The starting design was a nanobody directed at a putative bacterial pterin-4-alpha-carbinolamine dehydratase.

Target sequence: MPTILTQADIQQVLGELKGWAWERDALEKTYRFGSFREAMSFMVRAAFEAEALNHHPEWANVYDRVTVRLATHDAGGKVTAKDVELARRFEKISWVG

Starting nanobody: EVQLVESGGGLVQPGGSLRLSCAASGSLSGINVMAWYRQAPGKGRELVAGITNIGIALYADSVKGRFTISRDNAKNTLYLQMNSLRPEDTAVYYCAFFNLNTRGKPLRFYWGQGTLVTVSS

Numbering runs sequentially along each chain rather than following an antibody scheme. All structures and binding changes were computed, and none was tested by experiment.

The nanobody sat against a largely hydrophobic helical face. Its CDR1 and CDR2 loops, through Ile31, Val33, Ile54, Ile56 and Leu58, covered the target between Phe36 and Arg45. Binder Ala35, Tyr37, Leu47, Phe98 and Phe109 gathered around target Phe48, while binder Trp111 rested on target Glu51. In CDR3, Leu100 and Leu107 added packing and made backbone hydrogen bonds to target Trp59 and Pro57, respectively.

## Variant 1

Phe109Asn, in CDR3, sent computed binding sharply down from the starting design. The ring had lain against target Ala47, Phe48 and Glu51. A small polar amide probably suited this mostly nonpolar patch poorly, though the variant gave no reliable pose to inspect.

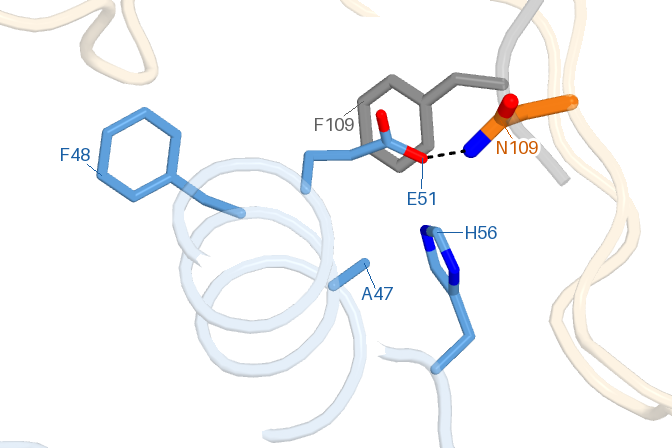
Phe109Asn near target Ala47, Phe48, Glu51 and His56, with the old side chain gray, the new one orange and target residues blue. Only one of the repeated predictions is pictured each time, with dashes for its possible hydrogen bonds; the description keeps to bonds found in a majority of the models.

## Variant 2

With Leu58Ile in CDR2, computed binding held about level, and the starting design remained the running best. The side chain kept target Val44 and traded packing on Arg45 for Met40 and Ser41. Binder Tyr59 gained a backbone hydrogen bond to target Arg45, while binder Leu100 left target Val44, so gains and losses may have balanced.

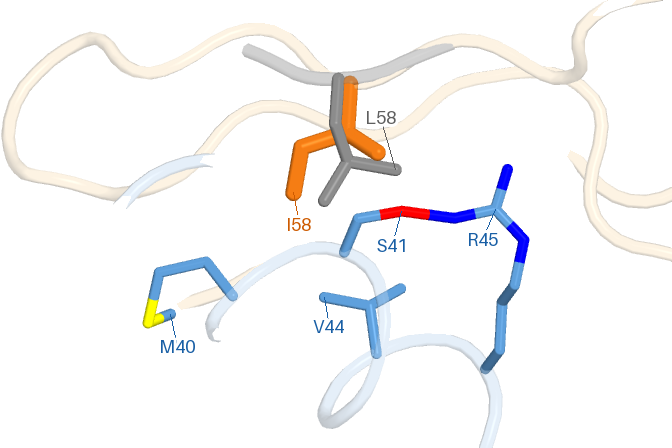
Leu58Ile beside target Met40, Ser41, Val44 and Arg45, with the old binder overlaid on the new pose.

## Variant 3

Ile31Ser in CDR1 and Leu107Asn in CDR3 brought computed binding down. Ser31 lost hold of target Phe36 and Met40. Asn107 kept the backbone bond to target Pro57 and contact with Trp59, but lost Ala47 and His56. New hydrogen bonds from binder Asn101 and Thr102 apparently could not replace the missing hydrophobic packing.

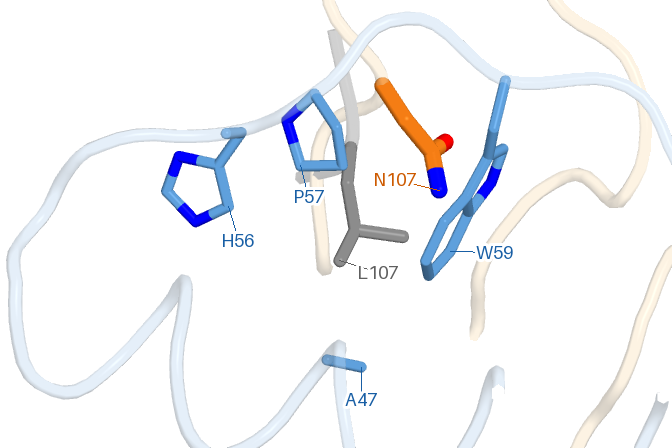
Leu107Asn among target Ala47, His56, Pro57 and Trp59.

## Variant 4

Leu58Phe, Leu100Ser and Phe109Tyr together drove computed binding far down. The leucines had covered target Val44 and Arg45, and Met43 and Val44, respectively, while Phe109 had adjoined target Phe48. No dependable pose emerged, so added bulk, lost nonpolar surface and the new hydroxyl all remained possible causes.

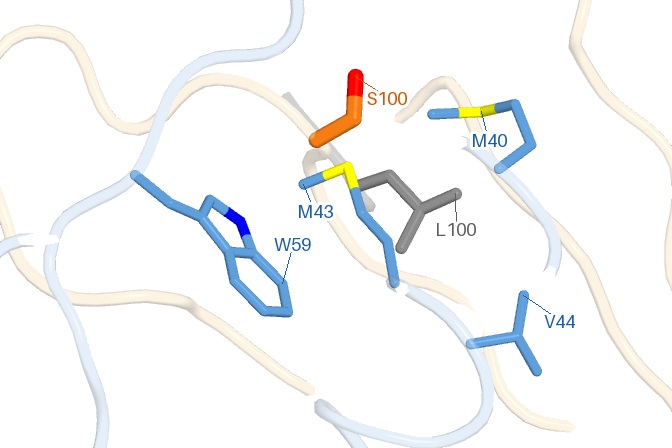
Leu100Ser with target Met40, Met43, Val44 and Trp59.

## Variant 5

After Val33Ser, Ile54Val and Phe109Tyr, one in each CDR, computed binding went down steeply. The original residues had touched target Val44, Phe36 and the Phe48 patch, respectively, and the variant could not be placed with confidence. Phe109Tyr had now appeared in two large drops, but never alone, so its share was unknown.

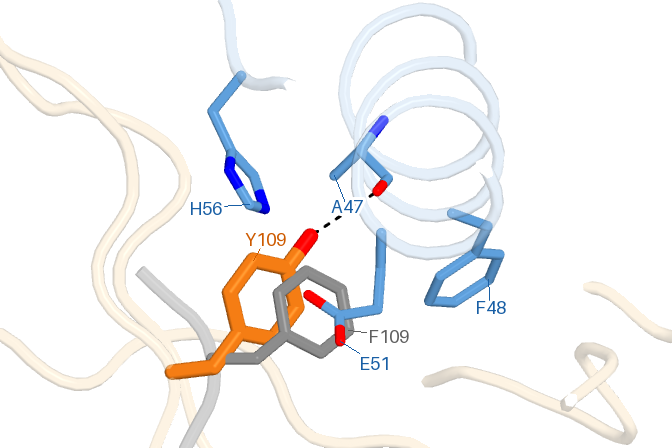
Phe109Tyr near target Ala47, Phe48, Glu51 and His56.

## Variant 6

Pairing Ile56Arg in CDR2 with Phe98Tyr in CDR3 took computed binding a long way down. Ile56 had lain on target Arg37, Met40 and Ser41, and Phe98 on target Ala47 and Phe48. Charge repulsion from target Arg37 or burial of the hydroxyl could have been responsible, but the pose was too uncertain to tell.

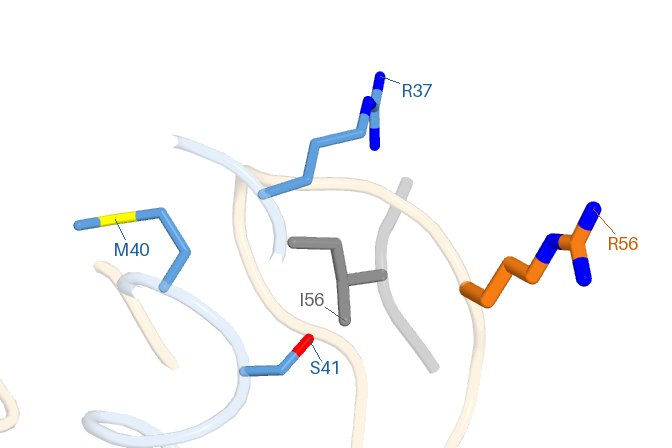
Ile56Arg by target Arg37, Met40 and Ser41, with the variant overlaid on the earlier pose.

## Variant 7

Pro106Gln and Phe109Val, both in CDR3, moved computed binding up, making this the running best. Proline had only grazed the target, whereas glutamine leaned on target His56 and hydrogen-bonded to its backbone. Val109 merely brushed target Glu51 and His56, but binder Phe98 reached Glu51 and binder Gly104 formed a backbone bond with target Trp59. Target Phe48 gained binder Val33 and lost binder Tyr37. Together, the mutations may have let CDR3 settle more closely.

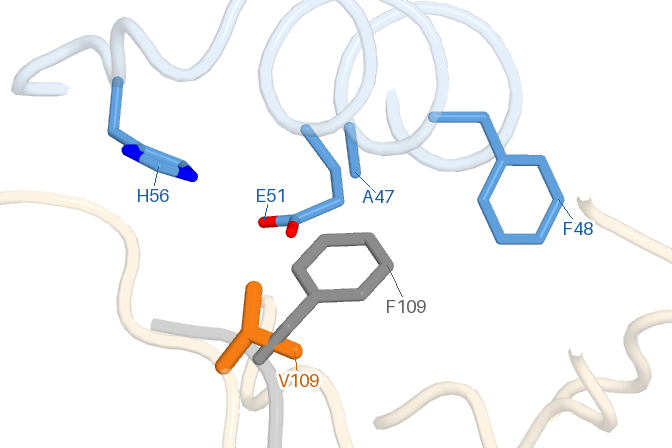
Phe109Val beside target Ala47, Phe48, Glu51 and His56.

## Variant 8

With Leu28Ile, Ile56Leu and Leu107Met added, computed binding went up, and all three were carried forward. Position 28 in CDR1 made no lasting contact either way, and position 56 shifted from target Arg37 and Met40 to Ser41. Met107 kept leucine's contacts and added a backbone hydrogen bond to target His56. Its flexible chain may have eased the loop's fit, though its effect was not isolated.

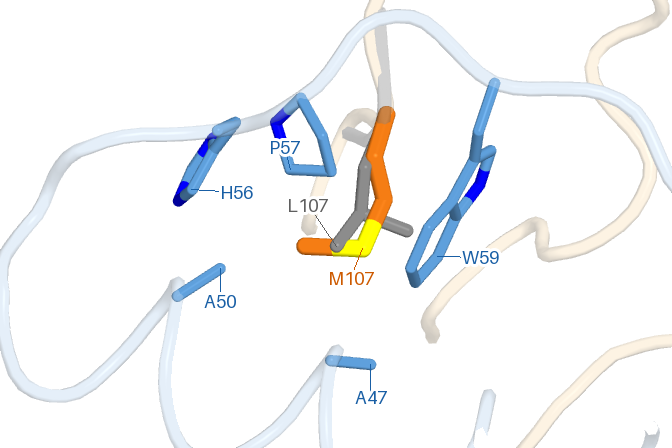
Leu107Met among target Ala47, Ala50, His56, Pro57 and Trp59.

## Variant 9

The CDR3 mutations Asn101Ile and Gln106His pushed computed binding sharply down. Ile101 gained packing on target Met40, Met43 and Asn61, but His106 left target His56 for Glu58, and binder Met107 lost its backbone bonds to target His56 and Pro57. The lost hydrogen bonds seemed to matter more than the extra nonpolar contact.

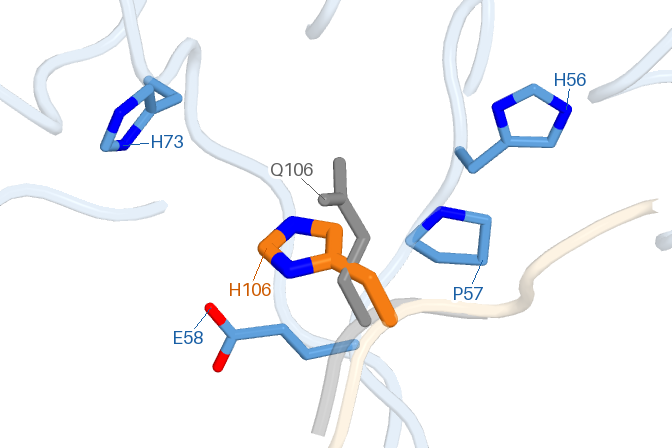
Gln106His near target His56, Pro57, Glu58 and His73.

## Variant 10

Under Leu58Val, computed binding went down. Leucine had spanned target Val44, Arg45 and Phe48, while valine reached only Phe48. Binder Leu56 also left target Ser41, and binder Lys105 lost a backbone bond to target Trp59. Since isoleucine had been tolerated earlier, smaller size was a likelier cause than branching.

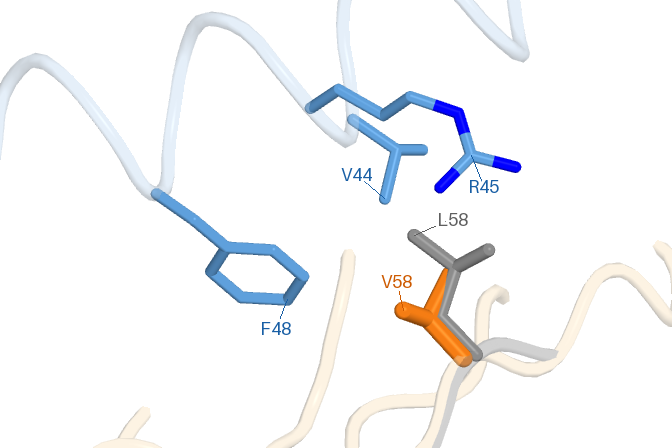
Leu58Val against target Val44, Arg45 and Phe48.

## Variant 11

Val109Leu sent computed binding far down. Both side chains touched target Glu51, but binder Phe98 lost that contact, binder Val33 gave way to Leu100 on target Val44, and the backbone bond between binder Lys105 and target Trp59 disappeared. The larger side chain may have disturbed how its neighbors sat.

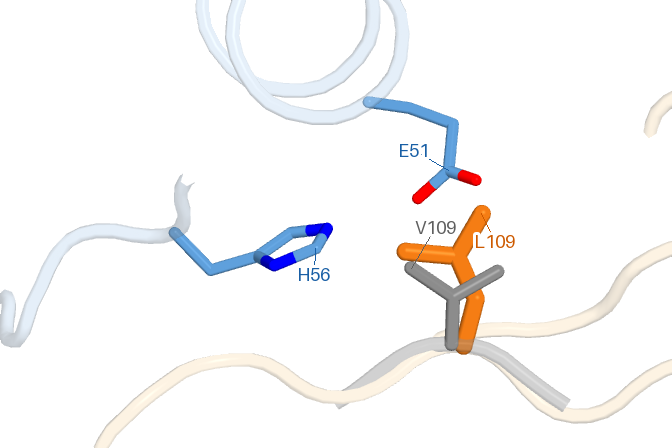
Val109Leu beside target Glu51 and His56.

## Variant 12

Ile31Phe left computed binding essentially unchanged and was not kept. The ring retained target Phe36 and Met40 and extended to Met43 and Asn61. Binder Thr52 gained target Met40, while binder Leu56 lost target Ser41. The site appeared to have room for a larger hydrophobe without rewarding it.

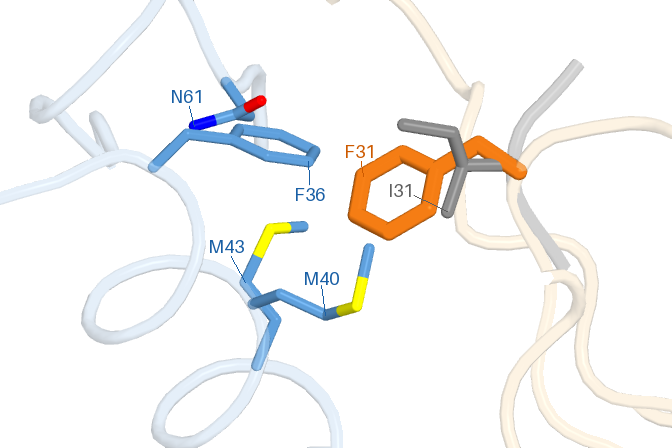
Ile31Phe among target Phe36, Met40, Met43 and Asn61.

## Variant 13

When Leu58Pro was combined with Phe98Glu, computed binding went down heavily. Both original residues had bordered target Phe48, and the variant had no trustworthy pose. Proline may have distorted the backbone, while glutamate would have brought negative charge to a nonpolar patch beside target Glu51.

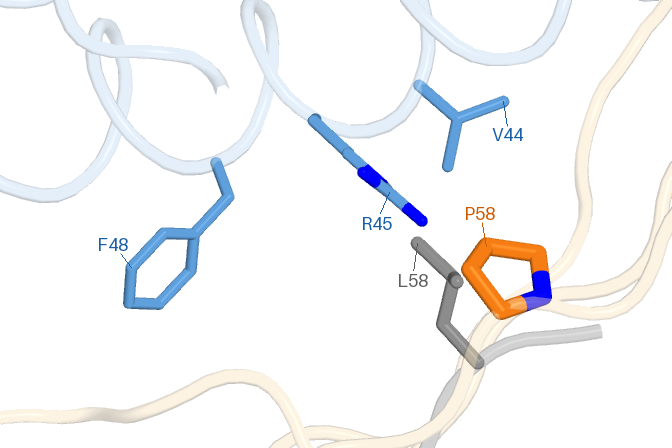
Leu58Pro with target Val44, Arg45 and Phe48.

## Variant 14

Arg108Ser in CDR3 brought computed binding up and joined the running best. Arginine had made no stable contact, and serine only skimmed target His56, so the benefit was probably indirect. Binder Thr102 swapped its hydrogen bond with target Trp59 for a backbone bond with target Asn61, and replaced binder Leu100 on target Met43. Binder Val109 gained target His56, although binder Met107 lost its packing against target Pro57.

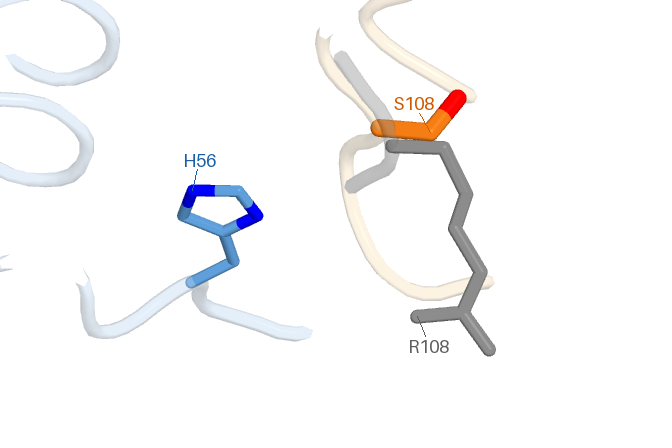
Arg108Ser next to target His56.

## Variant 15

Val109Phe restored the starting residue, and computed binding went down. The ring regained target Ala47 and Phe48, and binder Leu100 gained helix contacts. However, binder Val33 lost target Val44 and Phe48, and binder Ile31 lost target Met40. As with leucine, bulk here seemed to cost contacts elsewhere.

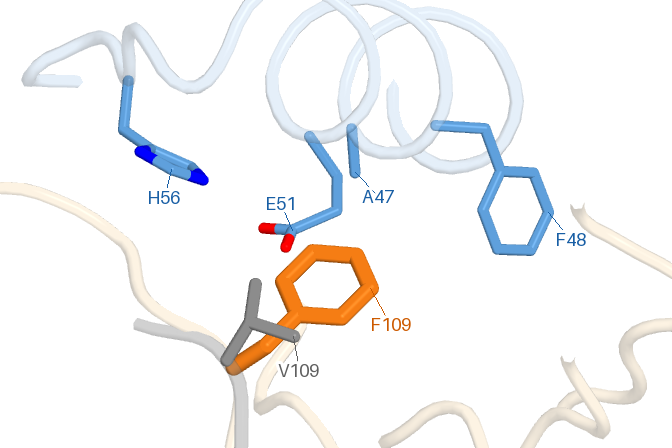
Val109Phe near target Ala47, Phe48, Glu51 and His56.

## Variant 16

With Phe98Leu, computed binding went down steeply. Leucine still met target Ala47 and Phe48 but no longer reached Glu51, while binder Leu100 gained packing on target Trp59. These modest changes did not fully explain the drop, though the flat ring may have filled the site better.

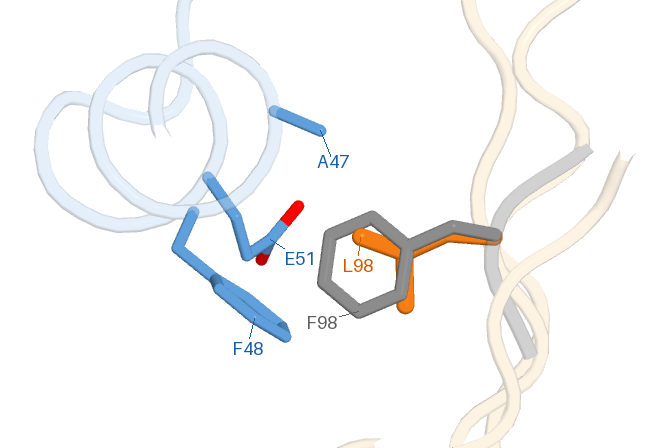
Phe98Leu against target Ala47, Phe48 and Glu51.

## Variant 17

Thr52Ile and Leu58Phe in CDR2, with Leu100Lys in CDR3, took computed binding far down. Thr52 had grazed target Val44, Leu58 had rested on target Arg45 and Phe48, and the Leu100 backbone had bonded to target Trp59. Crowding or a charge near the hydrophobic face were plausible causes, but no reliable pose was found.

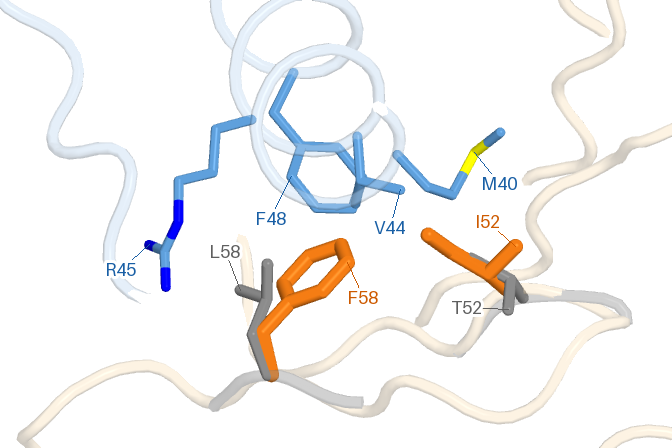
Leu58Phe and Thr52Ile near target Met40, Val44, Arg45 and Phe48, with the variant overlaid on the earlier pose.

## The final design and the target's preferences

Variant 14 was the best overall, with computed binding far above the start. It carried Leu28Ile, Ile56Leu, Pro106Gln, Leu107Met, Arg108Ser and Phe109Val, and its interface was predicted with confidence.

Final nanobody: EVQLVESGGGLVQPGGSLRLSCAASGSISGINVMAWYRQAPGKGRELVAGITNIGLALYADSVKGRFTISRDNAKNTLYLQMNSLRPEDTAVYYCAFFNLNTRGKQMSVYWGQGTLVTVSS

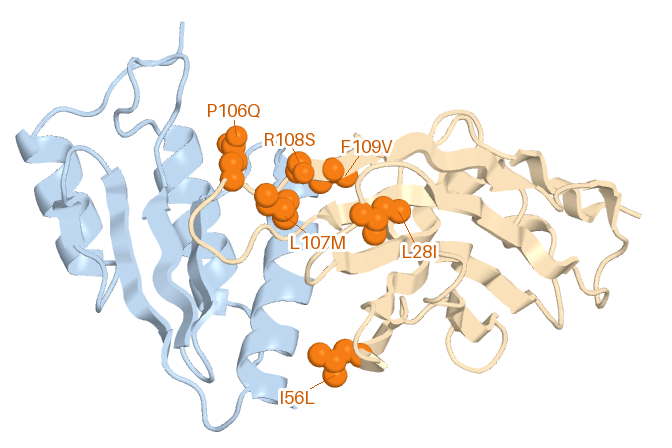
The final complex, with the target pale blue, the binder pale orange and side chains changed from the start as orange spheres.

The predictions favored hydrophobic cover for the target helix from Phe36 to Phe48, supplied by binder positions 31, 33, 35, 47, 54, 56, 58 and 98. Isoleucine or phenylalanine served at 31, and leucine or isoleucine at 58. Position 98 did best as phenylalanine, lying across target Ala47, Phe48 and Glu51.

Along target His56 to Asn61, they favored a CDR3 able to hydrogen-bond to the target backbone, with binder Thr102, Gly104, Gln106 and Met107 carrying those bonds. Next to them, a small serine at binder position 108 and a compact, nonpolar valine at 109 fared best.

The predictions argued against asparagine, leucine or phenylalanine at binder position 109, valine at 58 and leucine at 98. They also disfavored combinations that put polar or charged residues in place of the binder's hydrophobic contacts, or that gained packing at the expense of the CDR3 hydrogen bonds.